The target is a cyclic nucleotide-binding domain-containing protein from Bacteroidota.

Target sequence: MNKNLLKENILKNVEISNADMNKICDHFEPYTVQKGEFLLTQGSICKFEGFVLEGCFRVFTLDKKGNENTLYFAAKDWWLMDLDSFMNQTPSDLNMQALENSKVLMIDKSNKQFLYEQLPVVEKLFRIMSQKSIAAWQRRVVRNHSLTAKERYQYFIDTYSEIASKLTDRQISSYLGITHEFLSKIKKKKE

Starting minibinder: DRLEELRRELIANGVSPRNAELQVLIVVQGMAELGGSPEEAYRRAVRQLERLVAIAARRRRRRR

The two are predicted to dock like this:
Amino acid sequence: MNKNLLKENILKNVEISNADMNKICDHFEPYTVQKGEFLLTQGSICKFEGFVLEGCFRVFTLDKKGNENTLYFAAKDWWLMDLDSFMNQTPSDLNMQALENSKVLMIDKSNKQFLYEQLPVVEKLFRIMSQKSIAAWQRRVVRNHSLTAKERYQYFIDTYSEIASKLTDRQISSYLGITHEFLSKIKKKKE
Amino acid sequence: DRLEELRRELIANGVSPRNAELQVLIVVQGMAELGGSPEEAYRRAVRQLERLVAIAARRRRRRR
């Protein structure tokens, strides 16, 4: 399985020698995932950190009433994990389901710890990626407080057009925290 | 039915009754969300739950 996309993603964050890059990539194992397959279900422990080469996943939680609440989607060039469950090796509150046939590169905790011990650049890499992730989540929280549902829908469609083209209205409405009926109403007014 | 059997197998392999119920619900709803016929969704759900049972069984053996 070709790992060039992972190499390109890493290079967006740090300068790194070819030798160190190859060592990092050698610890990621490829997995083919069928449409509908769950990589993680609530109550299980997250044993991996993933990087999506192809396809699309939804990451969601099921509440006590049985409603699905979508946190985010991960597609080509996205990282996929439950960091809390992975770091602490505790039961996850999240579900990760493939929305189409997908390919993912995965690293387990012991191999990631080995990389931290052997390659100083790995700490810089994951620190920078974590900081970017926190900033992106903060911006999303700000949008949720300051924008209407219609504005958040438009932002999602404009910013993540490739991912949005792969999603149903139910999945989009779940992500926006609105009903499917309300999303339909928002979409009609865009005419 | 087969979904109830799989829920009991999860429990037999160390999954709490609450988590077993939750995993069945998550999988059934998640496969239904993908579309296709009800029969296809059911078969996908059964296969996924069988995988979860296998995972639980392996973890139980390792913890001994």

All structures and binding effects described here were computed rather than measured.

## Design 1: L22Q, Q48I, R59E

On binder helix 2, L22 grazed target Q42 and L62. On helix 3, Q48 lay against target F38 and hydrogen-bonded to its backbone, while R59 brushed target I45 and K47. Together, the swaps were predicted to impair binding severely, and the starting design remained the baseline. No reliable complex emerged. Isoleucine cannot make glutamine's side-chain hydrogen bond, which may have contributed.

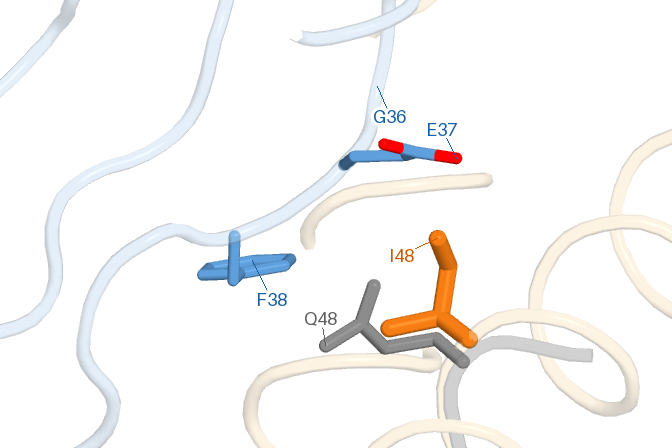
Binder swap Q48I beside target G36, E37 and F38, with the old side chain gray, the new one orange and target residues blue. Each close-up shows one of several predicted models, with close polar atoms joined by dashes; the text goes by what most predictions agree on, which may be fewer bonds.

## Design 2: I26V

I26, on binder helix 2, nestled among target F38, Q42, L62 and N95. Trimming it to valine was predicted to improve binding, and this became the baseline. V26 traded the contact with target Q42 for F60. Binder Q23 also met target T41, and binder Q29 gained a hydrogen bond to target E68. The smaller side chain may have let the helix settle better against this largely hydrophobic patch.

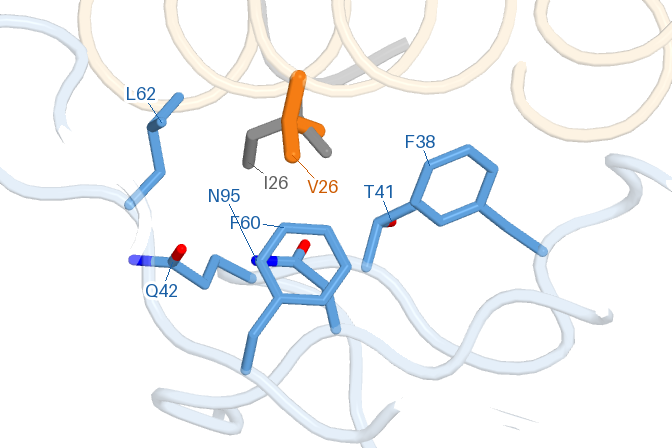
Binder swap I26V among target F38, Q42, F60, L62 and N95.

## Design 3: L34A

Farther along helix 2, binder L34 rested against target K35, G36 and L99. Alanine was predicted to impair binding and was not kept. A34 only skimmed the target, and binder Q23, M31 and R51 lost their packing with target T41, F38 and E37, respectively. In this baseline, leucine seemingly helped steady the wider interface.

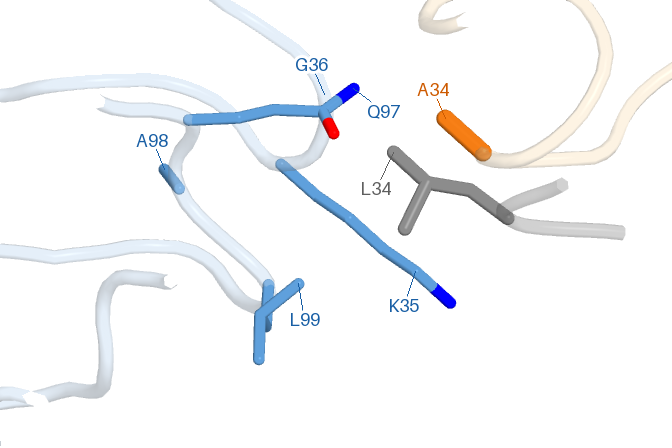
Binder swap L34A near target K35, G36, Q97 and L99.

## Design 4: G30R

The backbone of binder G30, in helix 2, hydrogen-bonded to target Q97. Arginine here was predicted to impair binding greatly, so glycine stayed. The variant could not be placed with confidence. Glycine lets a helix approach another surface closely, and there was probably no room for a long side chain.

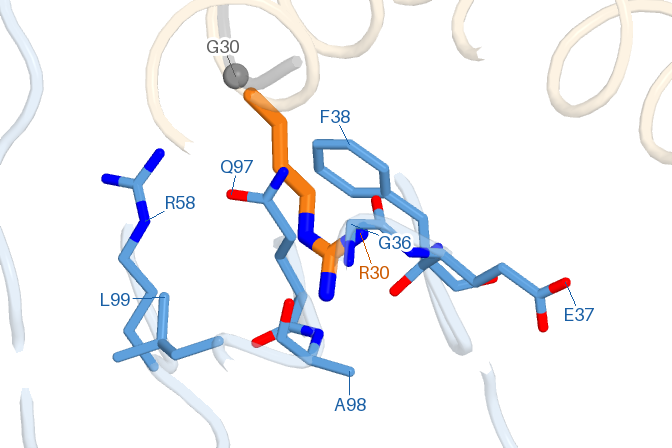
Binder swap G30R, laid onto the earlier design's pose, near target F38, R58, Q97 and L99.

## Design 5: Q29F

Binder Q29, on helix 2, hydrogen-bonded to target E68 and the backbone of target G66. Phenylalanine was predicted to impair binding sharply, leaving the baseline unchanged. No dependable bound structure was found. The ring cannot make those bonds, and its rigid bulk may have fitted this polar spot poorly.

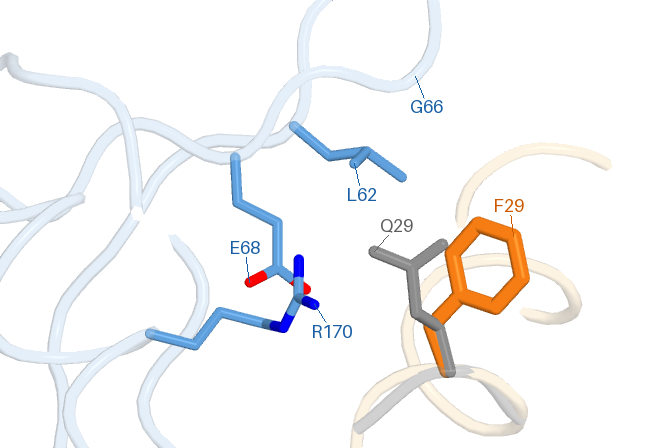
Binder swap Q29F near target L62, G66, E68 and R170.

## Design 6: L22D

Binder L22 made only glancing contact with target Q42 and L62. The swap to aspartate was predicted to impair binding and was dropped. D22 touched the same residues just as lightly, so the contacts did not explain the result. One possibility is the cost of partly stripping water from a charge beside target L62.

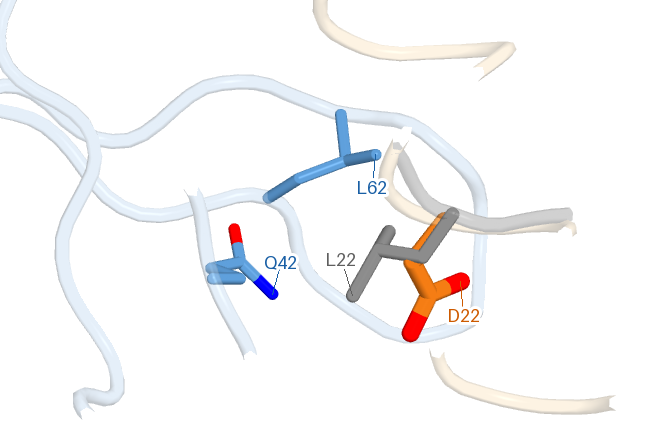
Binder swap L22D beside target Q42 and L62.

## Design 7: R18M, V27I, R51E, R59K

On binder helix 2, R18 sat near the likewise positive target K64, and V27 leaned on target F38. On helix 3, R51 formed a salt bridge with target E37, and R59 grazed target I45. This combination was predicted to impair binding, and the baseline stood.

M18 removed the charge opposite target K64, I27 additionally reached target T41, and K59 remained peripheral. E51, however, held no lasting contact, and binder Q23, M31 and L52 lost packing, despite gains at R44 and Q48. Replacing a salt bridge with like charges was a plausible cause, though it was not tested alone.

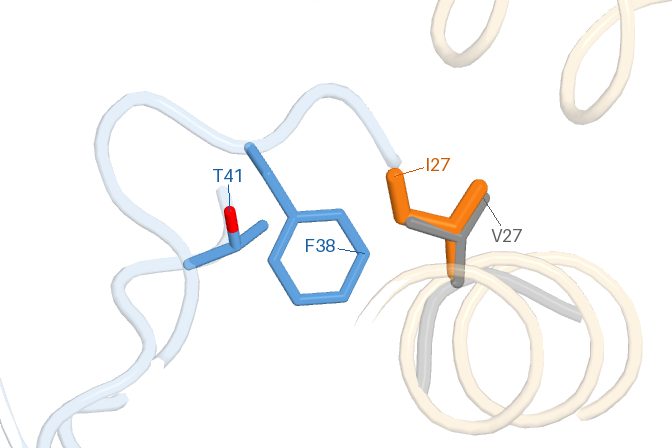
Binder swap V27I beside target F38 and T41.

## Design 8: Q29Y

Tyrosine replaced binder Q29, the hydrogen-bonding partner of target G66 and E68. It was predicted to impair binding severely, and glutamine was retained. No trustworthy complex resulted. Since tyrosine can hydrogen-bond yet fared like phenylalanine, the ring's size and shape were the likelier problem.

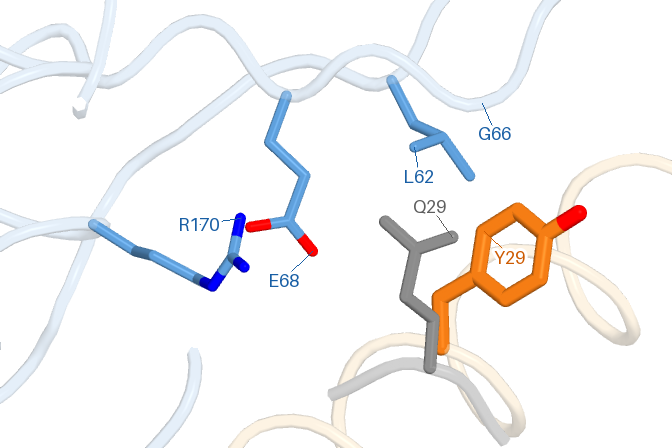
Binder swap Q29Y near target L62, G66, E68 and R170.

## Design 9: V26I, R51Q, R59I

Binder V26 sat among target F38, F60, L62 and N95, while binder R51 paired with target E37 and binder R59 brushed target I45. The set was predicted to impair binding greatly and was discarded. Its bound arrangement was uncertain. Restoring isoleucine undid an earlier gain, but the starting design had accommodated that residue, so another change, perhaps the lost salt bridge, probably added to the damage.

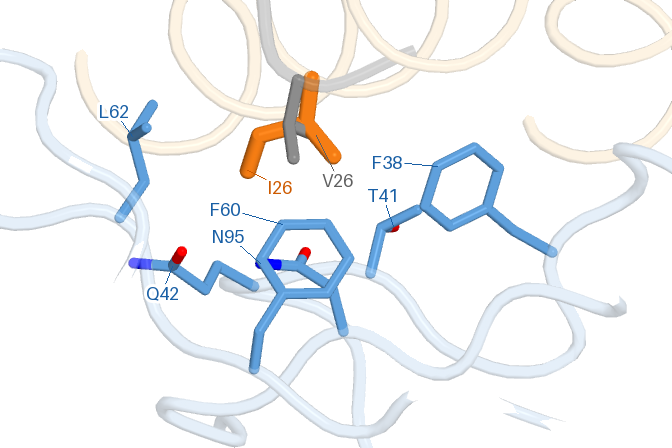
Binder swap V26I among target F38, Q42, F60, L62 and N95.

## Design 10: V27F, E33K, Q48K

Binder V27 and Q48 both touched target F38, with Q48 also bonding to its backbone. E33, on binder helix 2, formed a salt bridge with target R58 but lay near the negative target E68. These swaps were predicted to impair binding heavily, and none was kept. With no reliable placement, the cause stayed open: crowding at target F38 and repulsion from target R58 were both plausible.

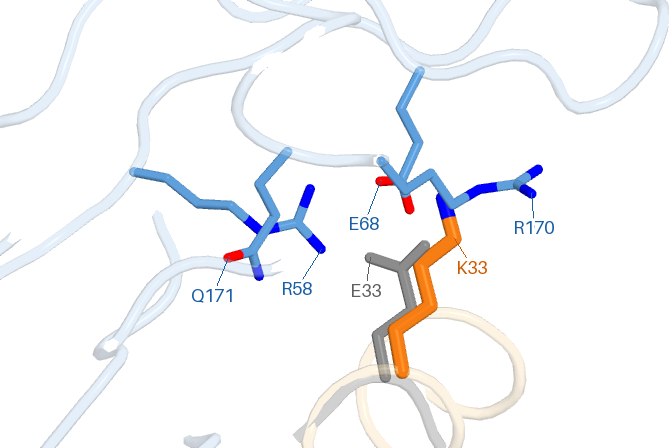
Binder swap E33K, laid onto the earlier design's pose, near target R58, E68, R170 and Q171.

## Design 11: R8Q, R18E, L52N, R59Y

R8, on binder helix 1, had no persistent target contact, and binder R18 lay near target K64. On helix 3, L52 rested on target T41 and R59 skimmed target I45. The design was predicted to improve binding and became the baseline.

Q8 stayed off the interface, and E18 touched target K64 only lightly. N52 hydrogen-bonded to target T41, and Y59 lay against target I45 and K47. Relief of repulsion, a partner for threonine's hydroxyl and a ring covering nonpolar surface could each have helped.

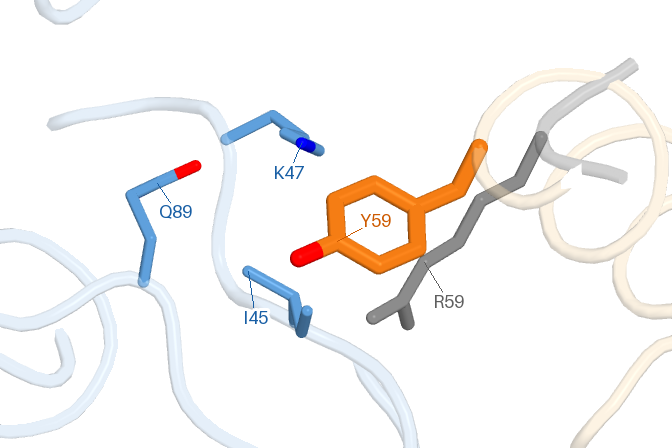
Binder swap R59Y beside target I45, K47 and Q89.

## Design 12: E18W, L22E, G30N

Along binder helix 2, E18 brushed target K64, L22 grazed target Q42 and L62 through K64, and the G30 backbone bonded to target Q97. Changing all three was predicted to impair binding severely, so the baseline held. No convincing complex was obtained. The result echoed G30R and L22D, suggesting crowding at position 30 or an unwelcome charge at 22, though the tryptophan could also have mattered.

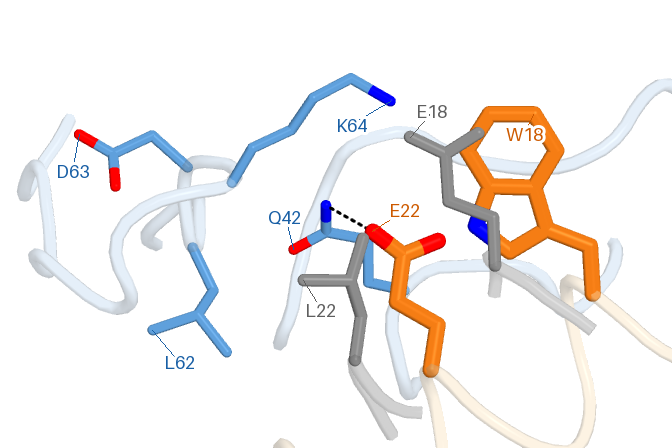
Binder swaps L22E and E18W near target Q42, L62, D63 and K64.

## Design 13: L25R, Q29R, E33D, L34E

These swaps all lay on binder helix 2. L25 touched target L62, Q29 bonded to target G66 and E68, E33 paired with target R58, and L34 covered target K35, G36 and L99. Jointly they were predicted to impair binding greatly and were set aside. The binder could not be positioned reliably. Earlier single swaps cast suspicion on positions 29 and 34, without settling the cause.

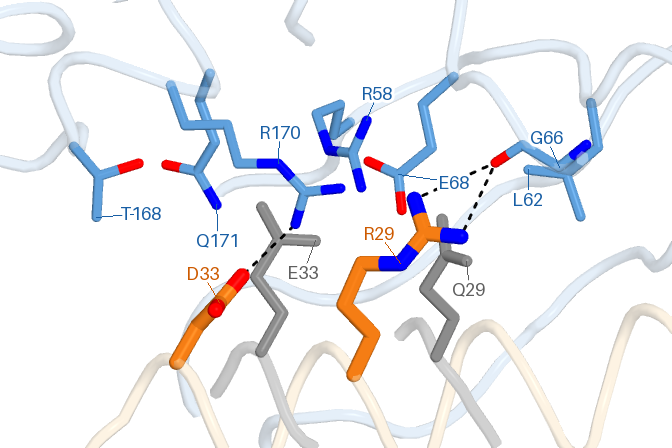
Binder swaps Q29R and E33D near target R58, G66, E68 and R170.

## Design 14: N19D, L22I, I55D

On binder helix 2, N19 lay against target G43, and L22 loosely bordered target Q42 and L62 through K64. I55, on helix 3, had no stable target partner. The trio was predicted to improve binding and was carried forward.

D19 kept the contact with target G43, I22 sat more firmly against target Q42, and D55 gained a backbone hydrogen bond with target K47. Isoleucine's branching may have fitted better, and aspartate may have suited the nearby lysine, but their effects were not separated.

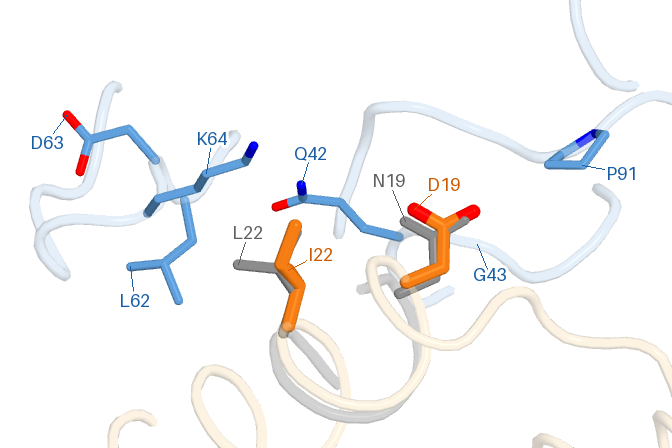
Binder swaps N19D and L22I near target Q42, G43, L62 and K64.

## Design 15: L25R, E33D, L34A

Binder L25 rested on target L62, binder E33 paired with target R58, and binder L34 touched target K35 and G36. These swaps together were predicted to improve binding, giving a new baseline.

R25 still lay against target L62. D33 lost the salt bridge while staying near target E68, and A34 made only faint contact. Binder Q29 lost its bond to target G66, and binder M31 and R51 lost packing with target F38 and E37. These contacts did not explain the gain. L34A had been unfavorable alone, so its effect was either outweighed or dependent on context. The acceptance of L25R and E33D also pointed toward Q29R or L34E as the trouble in design 13.

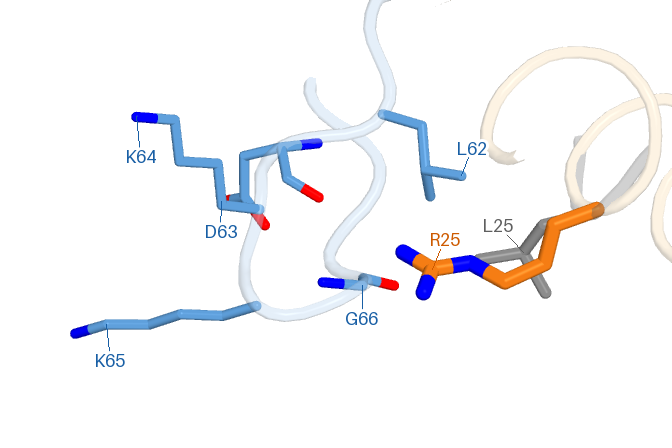
Binder swap L25R beside target L62, D63, K64, K65 and G66.

## What the target wants

Design 15 was the best overall, with a confidently modelled interface, and was predicted to improve binding greatly over the start. It carried R8Q, R18E, N19D, L22I, L25R, I26V, E33D, L34A, L52N, I55D and R59Y.

Final sequence: DRLEELRQELIANGVSPEDAEIQVRVVVQGMADAGGSPEEAYRRAVRQLERNVADAARYRRRRR

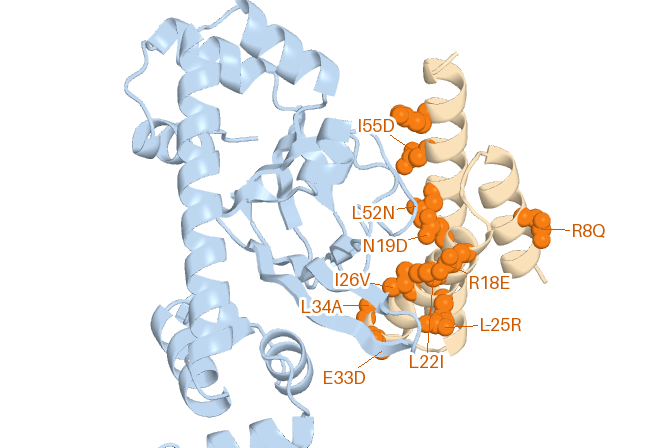
The whole final complex, with the target pale blue, the binder pale orange and side chains that differ from the start as orange spheres.

On binder helix 2, the predictions favored a compact hydrophobic center: valine at 26 against target F60, L62 and N95, valine at 27 on target F38, and isoleucine at 22 beside target Q42 and L62. Glycine at 30 apparently allowed a close approach to target Q97.

Around that center, the favored designs had matched polar partners: binder Q23 for target T41, Q42 and S44, binder Q48 for the target F38 backbone, and binder R51 for target E37. Binder N52, D55 and the aromatic Y59 extended helix 3's contacts along target T41, I45 and K47, although each arrived with other swaps.

The predictions argued against aromatic rings at binder position 29, bulk at 30 and negative charge at 22, and less directly against replacing Q48 or R51. Shortening position 34 was acceptable only alongside other changes.